Mutations in a nanobody against nucleoside 2-deoxyribosyltransferase

The target was nucleoside 2-deoxyribosyltransferase from Bacillota: MKAYIGIKYHHDCRNRVIIEKISSILEGAGYETSCIIRDIEKWGSVTVTPNELMEITFKEIDSSNVVVIDVTEKGVGLGIESGYAYAKGIPVYIIAKKGSEISNTMLGISKKVLIYEQLEDIETMFNG

The starting nanobody, numbered sequentially rather than by an antibody scheme, was: QVQLQESGGGLVQPGGSLRLSCAASGFTVRNYVMNWVRQAPGEGREWVSSIIGSRPHTYYADSVKGRFTIARDNVKNTLYLLMDSLKSDDTAVYYCARAAIFELANVDYFDSWGQGTQVTVSS

Folding the sequences together gives this model.
Amino acid sequence: MKAYIGIKYHHDCRNRVIIEKISSILEGAGYETSCIIRDIEKWGSVTVTPNELMEITFKEIDSSNVVVIDVTEKGVGLGIESGYAYAKGIPVYIIAKKGSEISNTMLGISKKVLIYEQLEDIETMFNG
Amino acid sequence: QVQLQESGGGLVQPGGSLRLSCAASGFTVRNYVMNWVRQAPGEGREWVSSIIGSRPHTYYADSVKGRFTIARDNVKNTLYLLMDSLKSDDTAVYYCARAAIFELANVDYFDSWGQGTQVTVSS
């Protein structure tokens, strides 16, 4: 089982710890994880053209069984990734920190939405 | 501490109307999935309606669609169920419930429940 992780990119990688923790939780739930920031951009040490980045992104989503999108911080890229996954019939799981605004468009394409107080709450989305 | 308290139940004739209220404390209703569930005597729990998001999005069981309206008042931190065109089949204890996870009609994710309020529809 493969999970694609979508989350806001920050050029200073200030959310790296969050990305690593989401990855660890999903791997503990039995998923191989995919994250463009971690795997392709290598935390900002590798630059690819925008076209190459999106081609890779869509291929990673295509091979995934679920996409997990953290919408705590909004981004156009998250909408593109989620909309693509939805159109391909790949389940879209939305996670958001308590207090975040979740857009109506993201709710409309989601299969599950978790409002988390702590990242470990993500495990509950996969217990069936 | 999370608390939910329903009110507004009672005895009503078929075709009548009721408004149920659910006062919430210890959390902000806007930040959670809020739900109504009912349980008739000797039966399992039946999901009735859910409300989520800022717009908001509202969802209804087929058995109540077009007759019931879920609403919330974020200032009063209160959930409502407006029930119109009541039928005997609507007789049940009605619970409000909170969830952190939204998955349509799935009551297994509900983490906090009120005590329930009885609605009885009979002539």

All structures and outcomes were computed, not measured, with each effect judged by comparing predicted interfaces.

The first trial made S54K and H57M in CDR2 of the starting design, the initial template. Ser54 grazed the target's Glu101, and His57 rested against its Asn104 and Leu107. Predicted binding hardly changed, so the template stayed. Lys54 lay against Glu101, Met57 kept the histidine's partners, and the binder's Ile52 reached the target's Val113. Lysine formed no salt bridge with the glutamate, which may explain why the opposite charges brought no net gain.

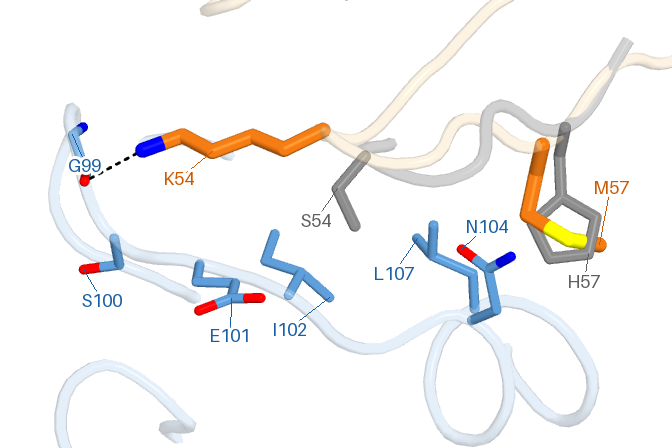
H57M and S54K, with old side chains in gray, new ones in orange and target residues, including Glu101, Asn104 and Leu107, in blue. The close-ups each come from a single predicted structure, whose polar contacts are dashed; the text counts only contacts that most of the models share.

The second trial made N31D in CDR1, where Asn31 brushed the target's Gly99 and Ile115. The mutation was predicted to strengthen binding and entered the template. Asp31 settled against the target's Lys98. A carboxylate suits a lysine neighbor, but no salt bridge appeared, so the contact itself may have mattered more than the charge.

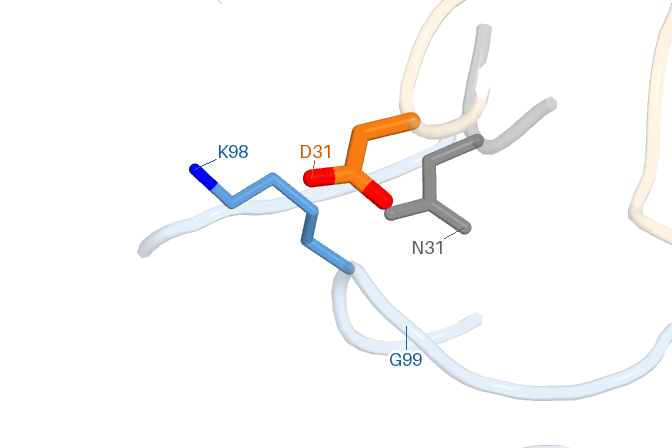
N31D beside the target's Lys98 and Gly99.

The third trial paired S54N with F102I in CDR3. Ser54 made slight contact with the target's Glu101, while Phe102 leaned on Val113, in a target strand, and shared a backbone hydrogen bond with it. Predicted binding weakened sharply, and the pair was dropped. The variant could not be placed reliably on the target, leaving its contacts unknown. Loss of the aromatic ring was a plausible cause, though the trial did not separate the mutations.

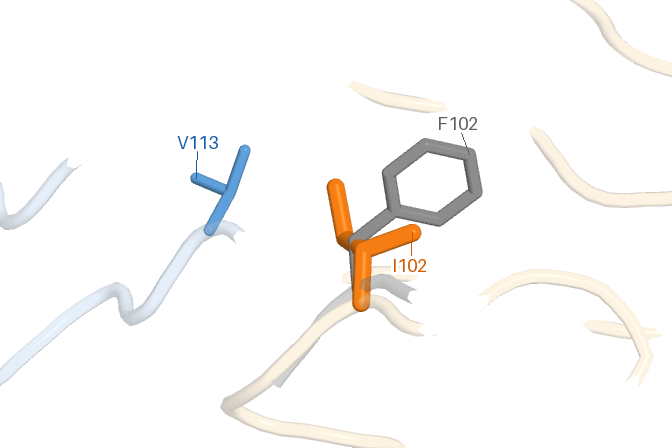
F102I laid onto the template's pose, with the target's Val113.

In the fourth trial, S54M and R55A replaced residues that both skimmed the target's Glu101, with Arg55 also near its Asn104. Modelled binding stayed about level, and neither was kept. Met54 pressed against Glu101, and Ala55 had no lasting contact. The arginine seemed to contribute little, unless methionine made up for its loss.

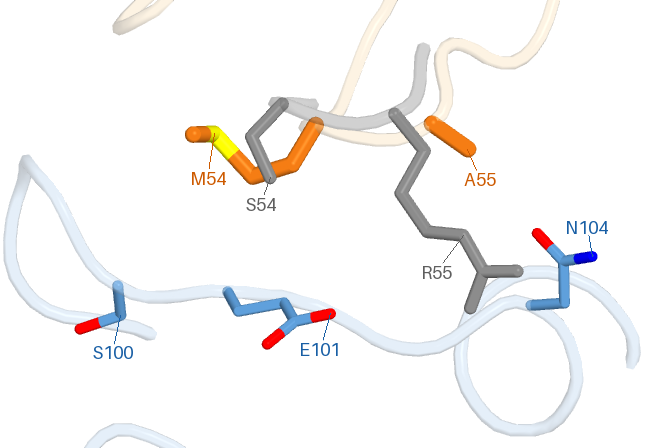
S54M and R55A near the target's Ser100, Glu101 and Asn104.

The fifth trial combined S54R, again at the edge of the target's Glu101, with I101T. The binder's Ile101 nestled among the target's Lys112, Leu114, Thr124 and Met125. The pair was predicted to weaken binding and was set aside. Arg54 met Glu101 and the binder's Ile52 reached Val113, but Thr101 only brushed the target's Val113, Leu114 and Thr124, and the binder's Tyr109 stopped resting on Lys112. The smaller, polar threonine probably filled this largely hydrophobic patch poorly.

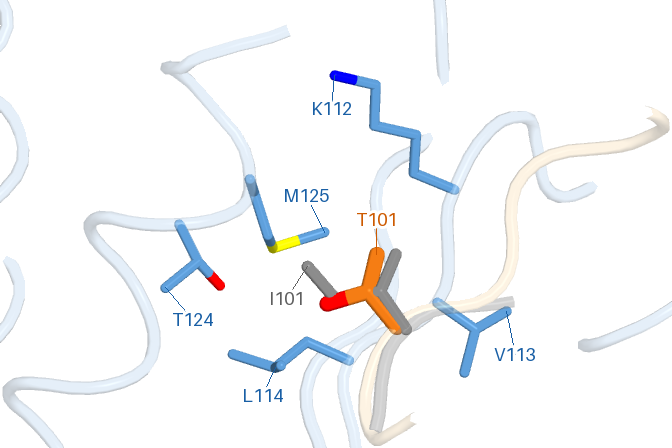
I101T among the target's Lys112, Val113, Leu114, Thr124 and Met125.

The sixth trial made A100N, at a residue whose backbone was hydrogen bonded to that of the target's Ile115. Predicted binding strengthened, and Asn100 joined the template. The backbone bond persisted with no new steady contact, so the contacts did not explain the gain.

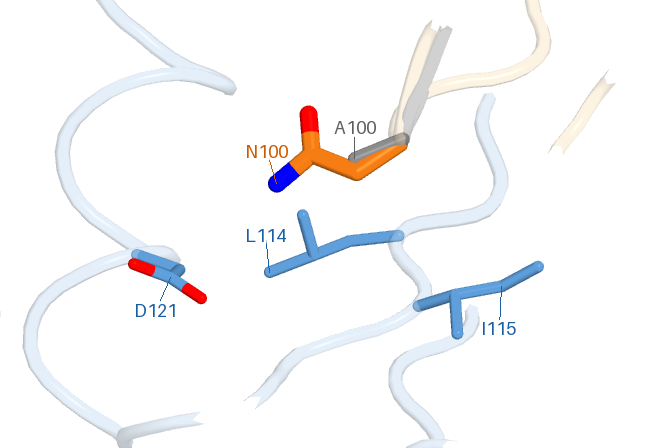
A100N with the target's Leu114, Ile115 and Asp121.

The seventh trial brought H57A and D108R together. His57 lay against the target's Asn104 and Leu107, hydrogen bonding to the former, while Asp108 in CDR3 had no steady partner. Together they were predicted to strengthen binding, and both were carried forward. Ala57 kept only faint contact, but Arg108 hydrogen bonded to the backbone of the target's Asn127 and Gly128 and rested on Gly128. Arginine is long and offers several donors to backbone carbonyls, which may have outweighed the lost histidine bond, although neither mutation was tested alone.

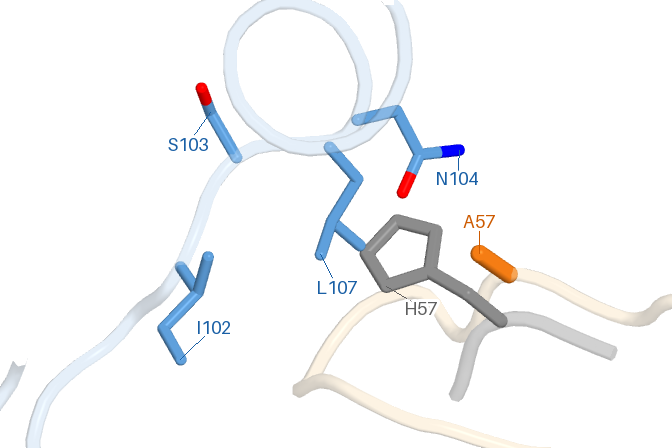
H57A near the target's Asn104 and Leu107.

The eighth trial made A105G and V107M at CDR3 positions with no persistent target contact. This variant became the template, as the pair was predicted to strengthen binding. Neither new residue engaged the target, so the contacts gave no explanation. An effect on the loop's shape was possible, since glycine permits backbone angles that alanine disfavors.

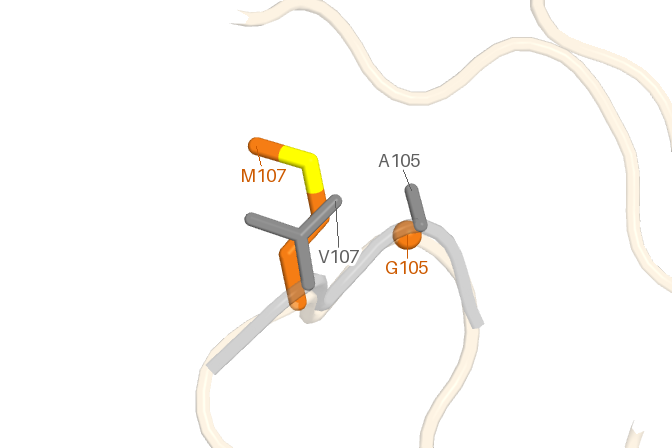
A105G and V107M, with no target residue close enough to draw.

The ninth trial, D31Q, removed the charge from the binder residue lying against the target's Lys98. Computed binding was essentially unchanged, and Asp31 stayed. Neutral Gln31 held the same contact, suggesting that a negative charge was not required.

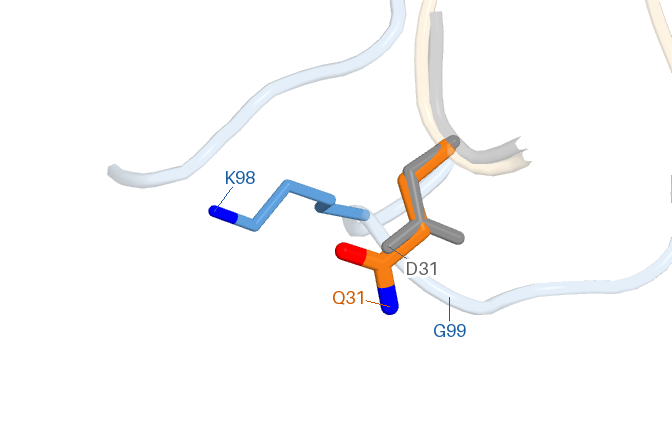
D31Q beside the target's Lys98 and Gly99.

The tenth trial, D31E, lengthened that same partner of Lys98 while preserving its charge. It made no appreciable difference to predicted binding and was not adopted. Glu31 also lay against the lysine, whose flexible side chain could probably accommodate either length.

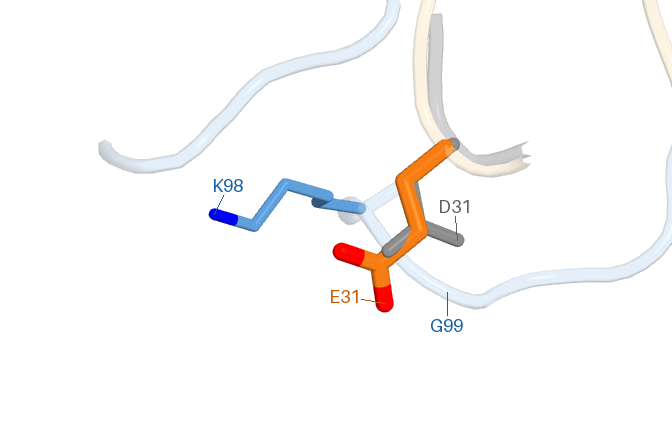
D31E beside the target's Lys98 and Gly99.

The eleventh trial made F102V, where Phe102 had both close contact and a backbone hydrogen bond with the target's Val113. A large weakening of binding was predicted, and the template kept phenylalanine. Val102 retained both interactions, so the list of partners did not account for the loss. The broad ring may have covered more surface or supported CDR3 in a way a smaller, branched side chain could not, which would also fit the earlier isoleucine variant.

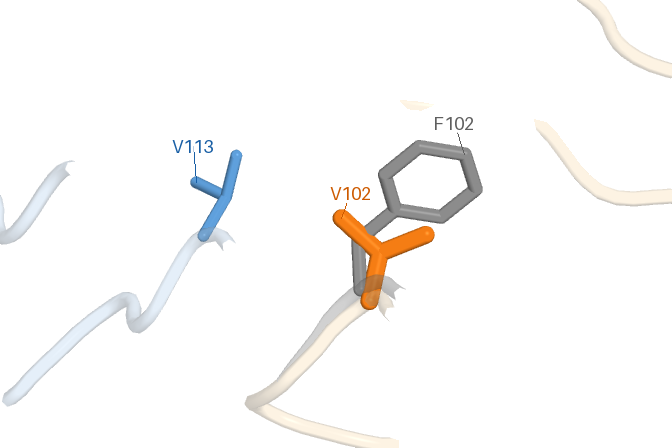
F102V against the target's Val113.

The twelfth trial, N100I, changed the residue bonded through its backbone to the target's Ile115. Binding was predicted to remain much the same, so Asn100 stayed. Ile100 kept that bond and added contact with the target's Leu114 and Asp121. Any benefit from meeting the leucine may have been offset by placing a nonpolar group against the aspartate.

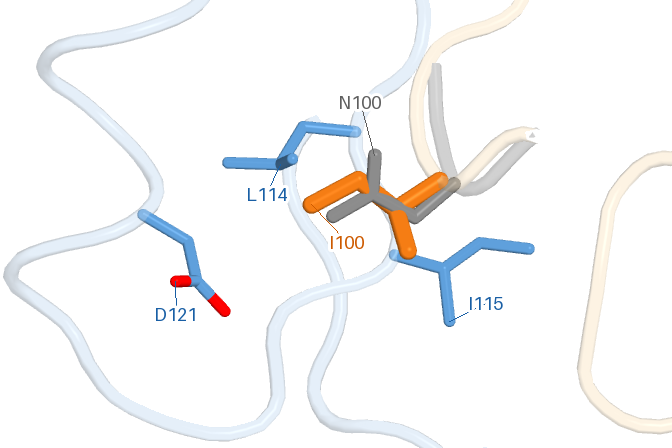
N100I with the target's Leu114, Ile115 and Asp121.

The thirteenth trial made G53R in CDR2, where Gly53 had no regular contact with the target. The mutation was predicted to weaken binding and was discarded. Yet Arg53 lay against the target's Gly99 and Glu101 and hydrogen bonded to the Gly99 backbone, while the binder's Ser54 gained hydrogen bonds to the target's Asn104 and Ile102 backbone. These additions did not explain the result; perhaps replacing glycine strained the loop.

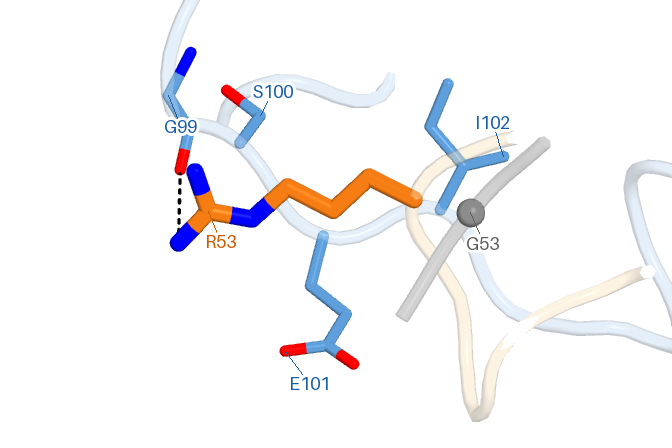
G53R near the target's Gly99, Glu101 and Ile102.

The fourteenth trial joined P56Q with N100Y. Pro56 lightly touched the target's Asn104, and Asn100 had its backbone bond to the target's Ile115. Predicted binding weakened greatly, leaving the template as it was. Gln56 lost touch with the target, Tyr100 kept the bond and met the target's Leu114 and Thr124, and the binder's Arg55 gained a salt bridge to the target's Glu101. The contacts offered no clear cause, but tyrosine may have crowded the strand, or losing proline may have loosened CDR2.

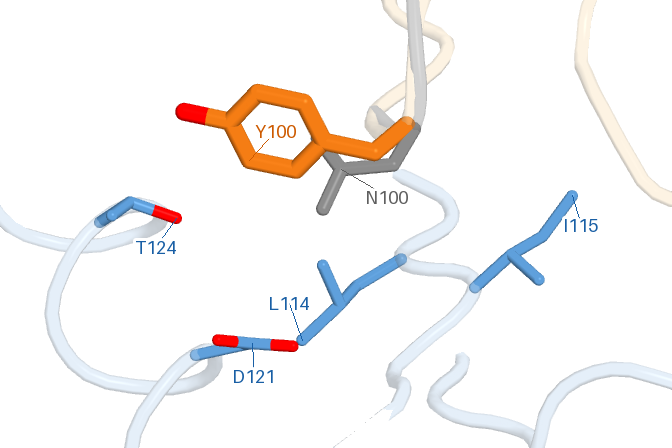
N100Y with the target's Leu114, Ile115, Asp121 and Thr124.

The fifteenth trial made Y32W and I101W. Tyr32 rested on the target's Lys98 and hydrogen bonded to its Glu117, while Ile101 sat among its Lys112, Leu114, Thr124 and Met125. The tryptophans were predicted to weaken binding and were not kept. Trp32 touched both partners without the hydrogen bond, and Trp101 retained only Leu114. The binder's Asn100 gained a bond to the Ile115 backbone, but its Phe102 no longer leaned on the target's Val113, and its Tyr109 lost the hydrogen bond to Lys112. An oversized ring at 101 may have displaced its neighbors, and losing the tyrosine hydroxyl may also have contributed.

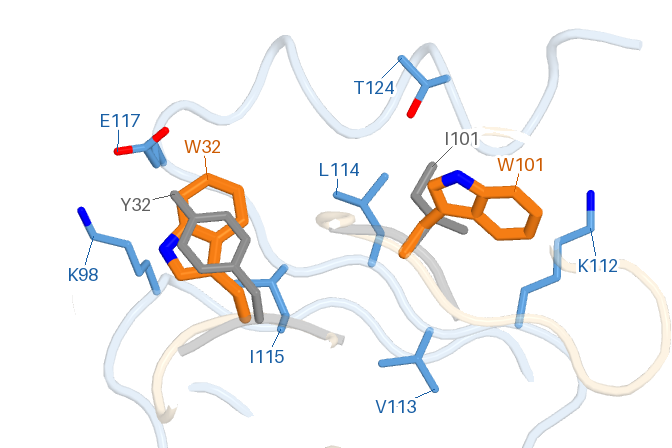
I101W and Y32W with target residues including Lys98, Lys112, Leu114 and Glu117.

The best design was the template from the eighth trial, carrying N31D, H57A, A100N, A105G, V107M and D108R. Its modelled interface was confident, and it was predicted to bind far more strongly than the start.

Its sequence was: QVQLQESGGGLVQPGGSLRLSCAASGFTVRDYVMNWVRQAPGEGREWVSSIIGSRPATYYADSVKGRFTIARDNVKNTLYLLMDSLKSDDTAVYYCARANIFELGNMRYFDSWGQGTQVTVSS

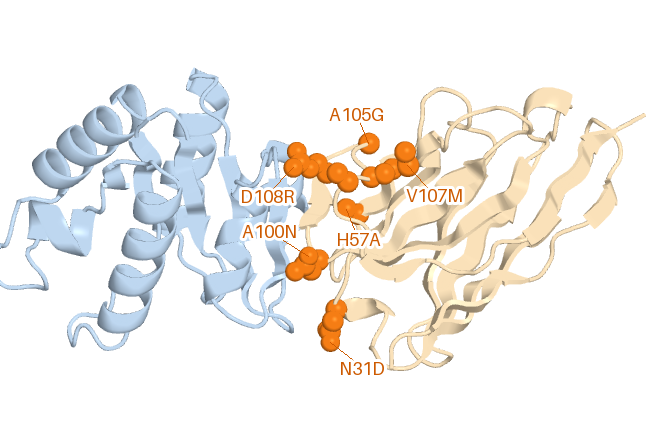
The final complex, with the target in pale blue, the binder in pale orange and side chains that differ from the start as orange spheres.

Overall, the predictions favored a CDR3 running along the target's strand, with binder positions 100 and 102 bonded backbone to backbone with Ile115 and Val113. They preferred a medium-sized asparagine or isoleucine at 100, hydrophobic isoleucine at 101 and aromatic phenylalanine at 102. Around this core, the binder's Glu103 formed a salt bridge and its Tyr109 a hydrogen bond with the target's Lys112, its Tyr32 bonded to the target's Glu117, and its Ile52 covered the target's Leu107 and Val113. Aspartate, glutamate or glutamine at 31 suited the target's Lys98. The binder's Arg108, reaching the target's terminal backbone, was favored together with Ala57, as was Gly105 with Met107.

The predictions argued against a small branched residue at 102 or arginine in place of Gly53. Less certainly, because the mutations came in pairs, they disfavored threonine or tryptophan at 101, tryptophan at 32, and Tyr100 with Gln56. Extra CDR2 contacts around the target's Glu101 never came with stronger predicted binding.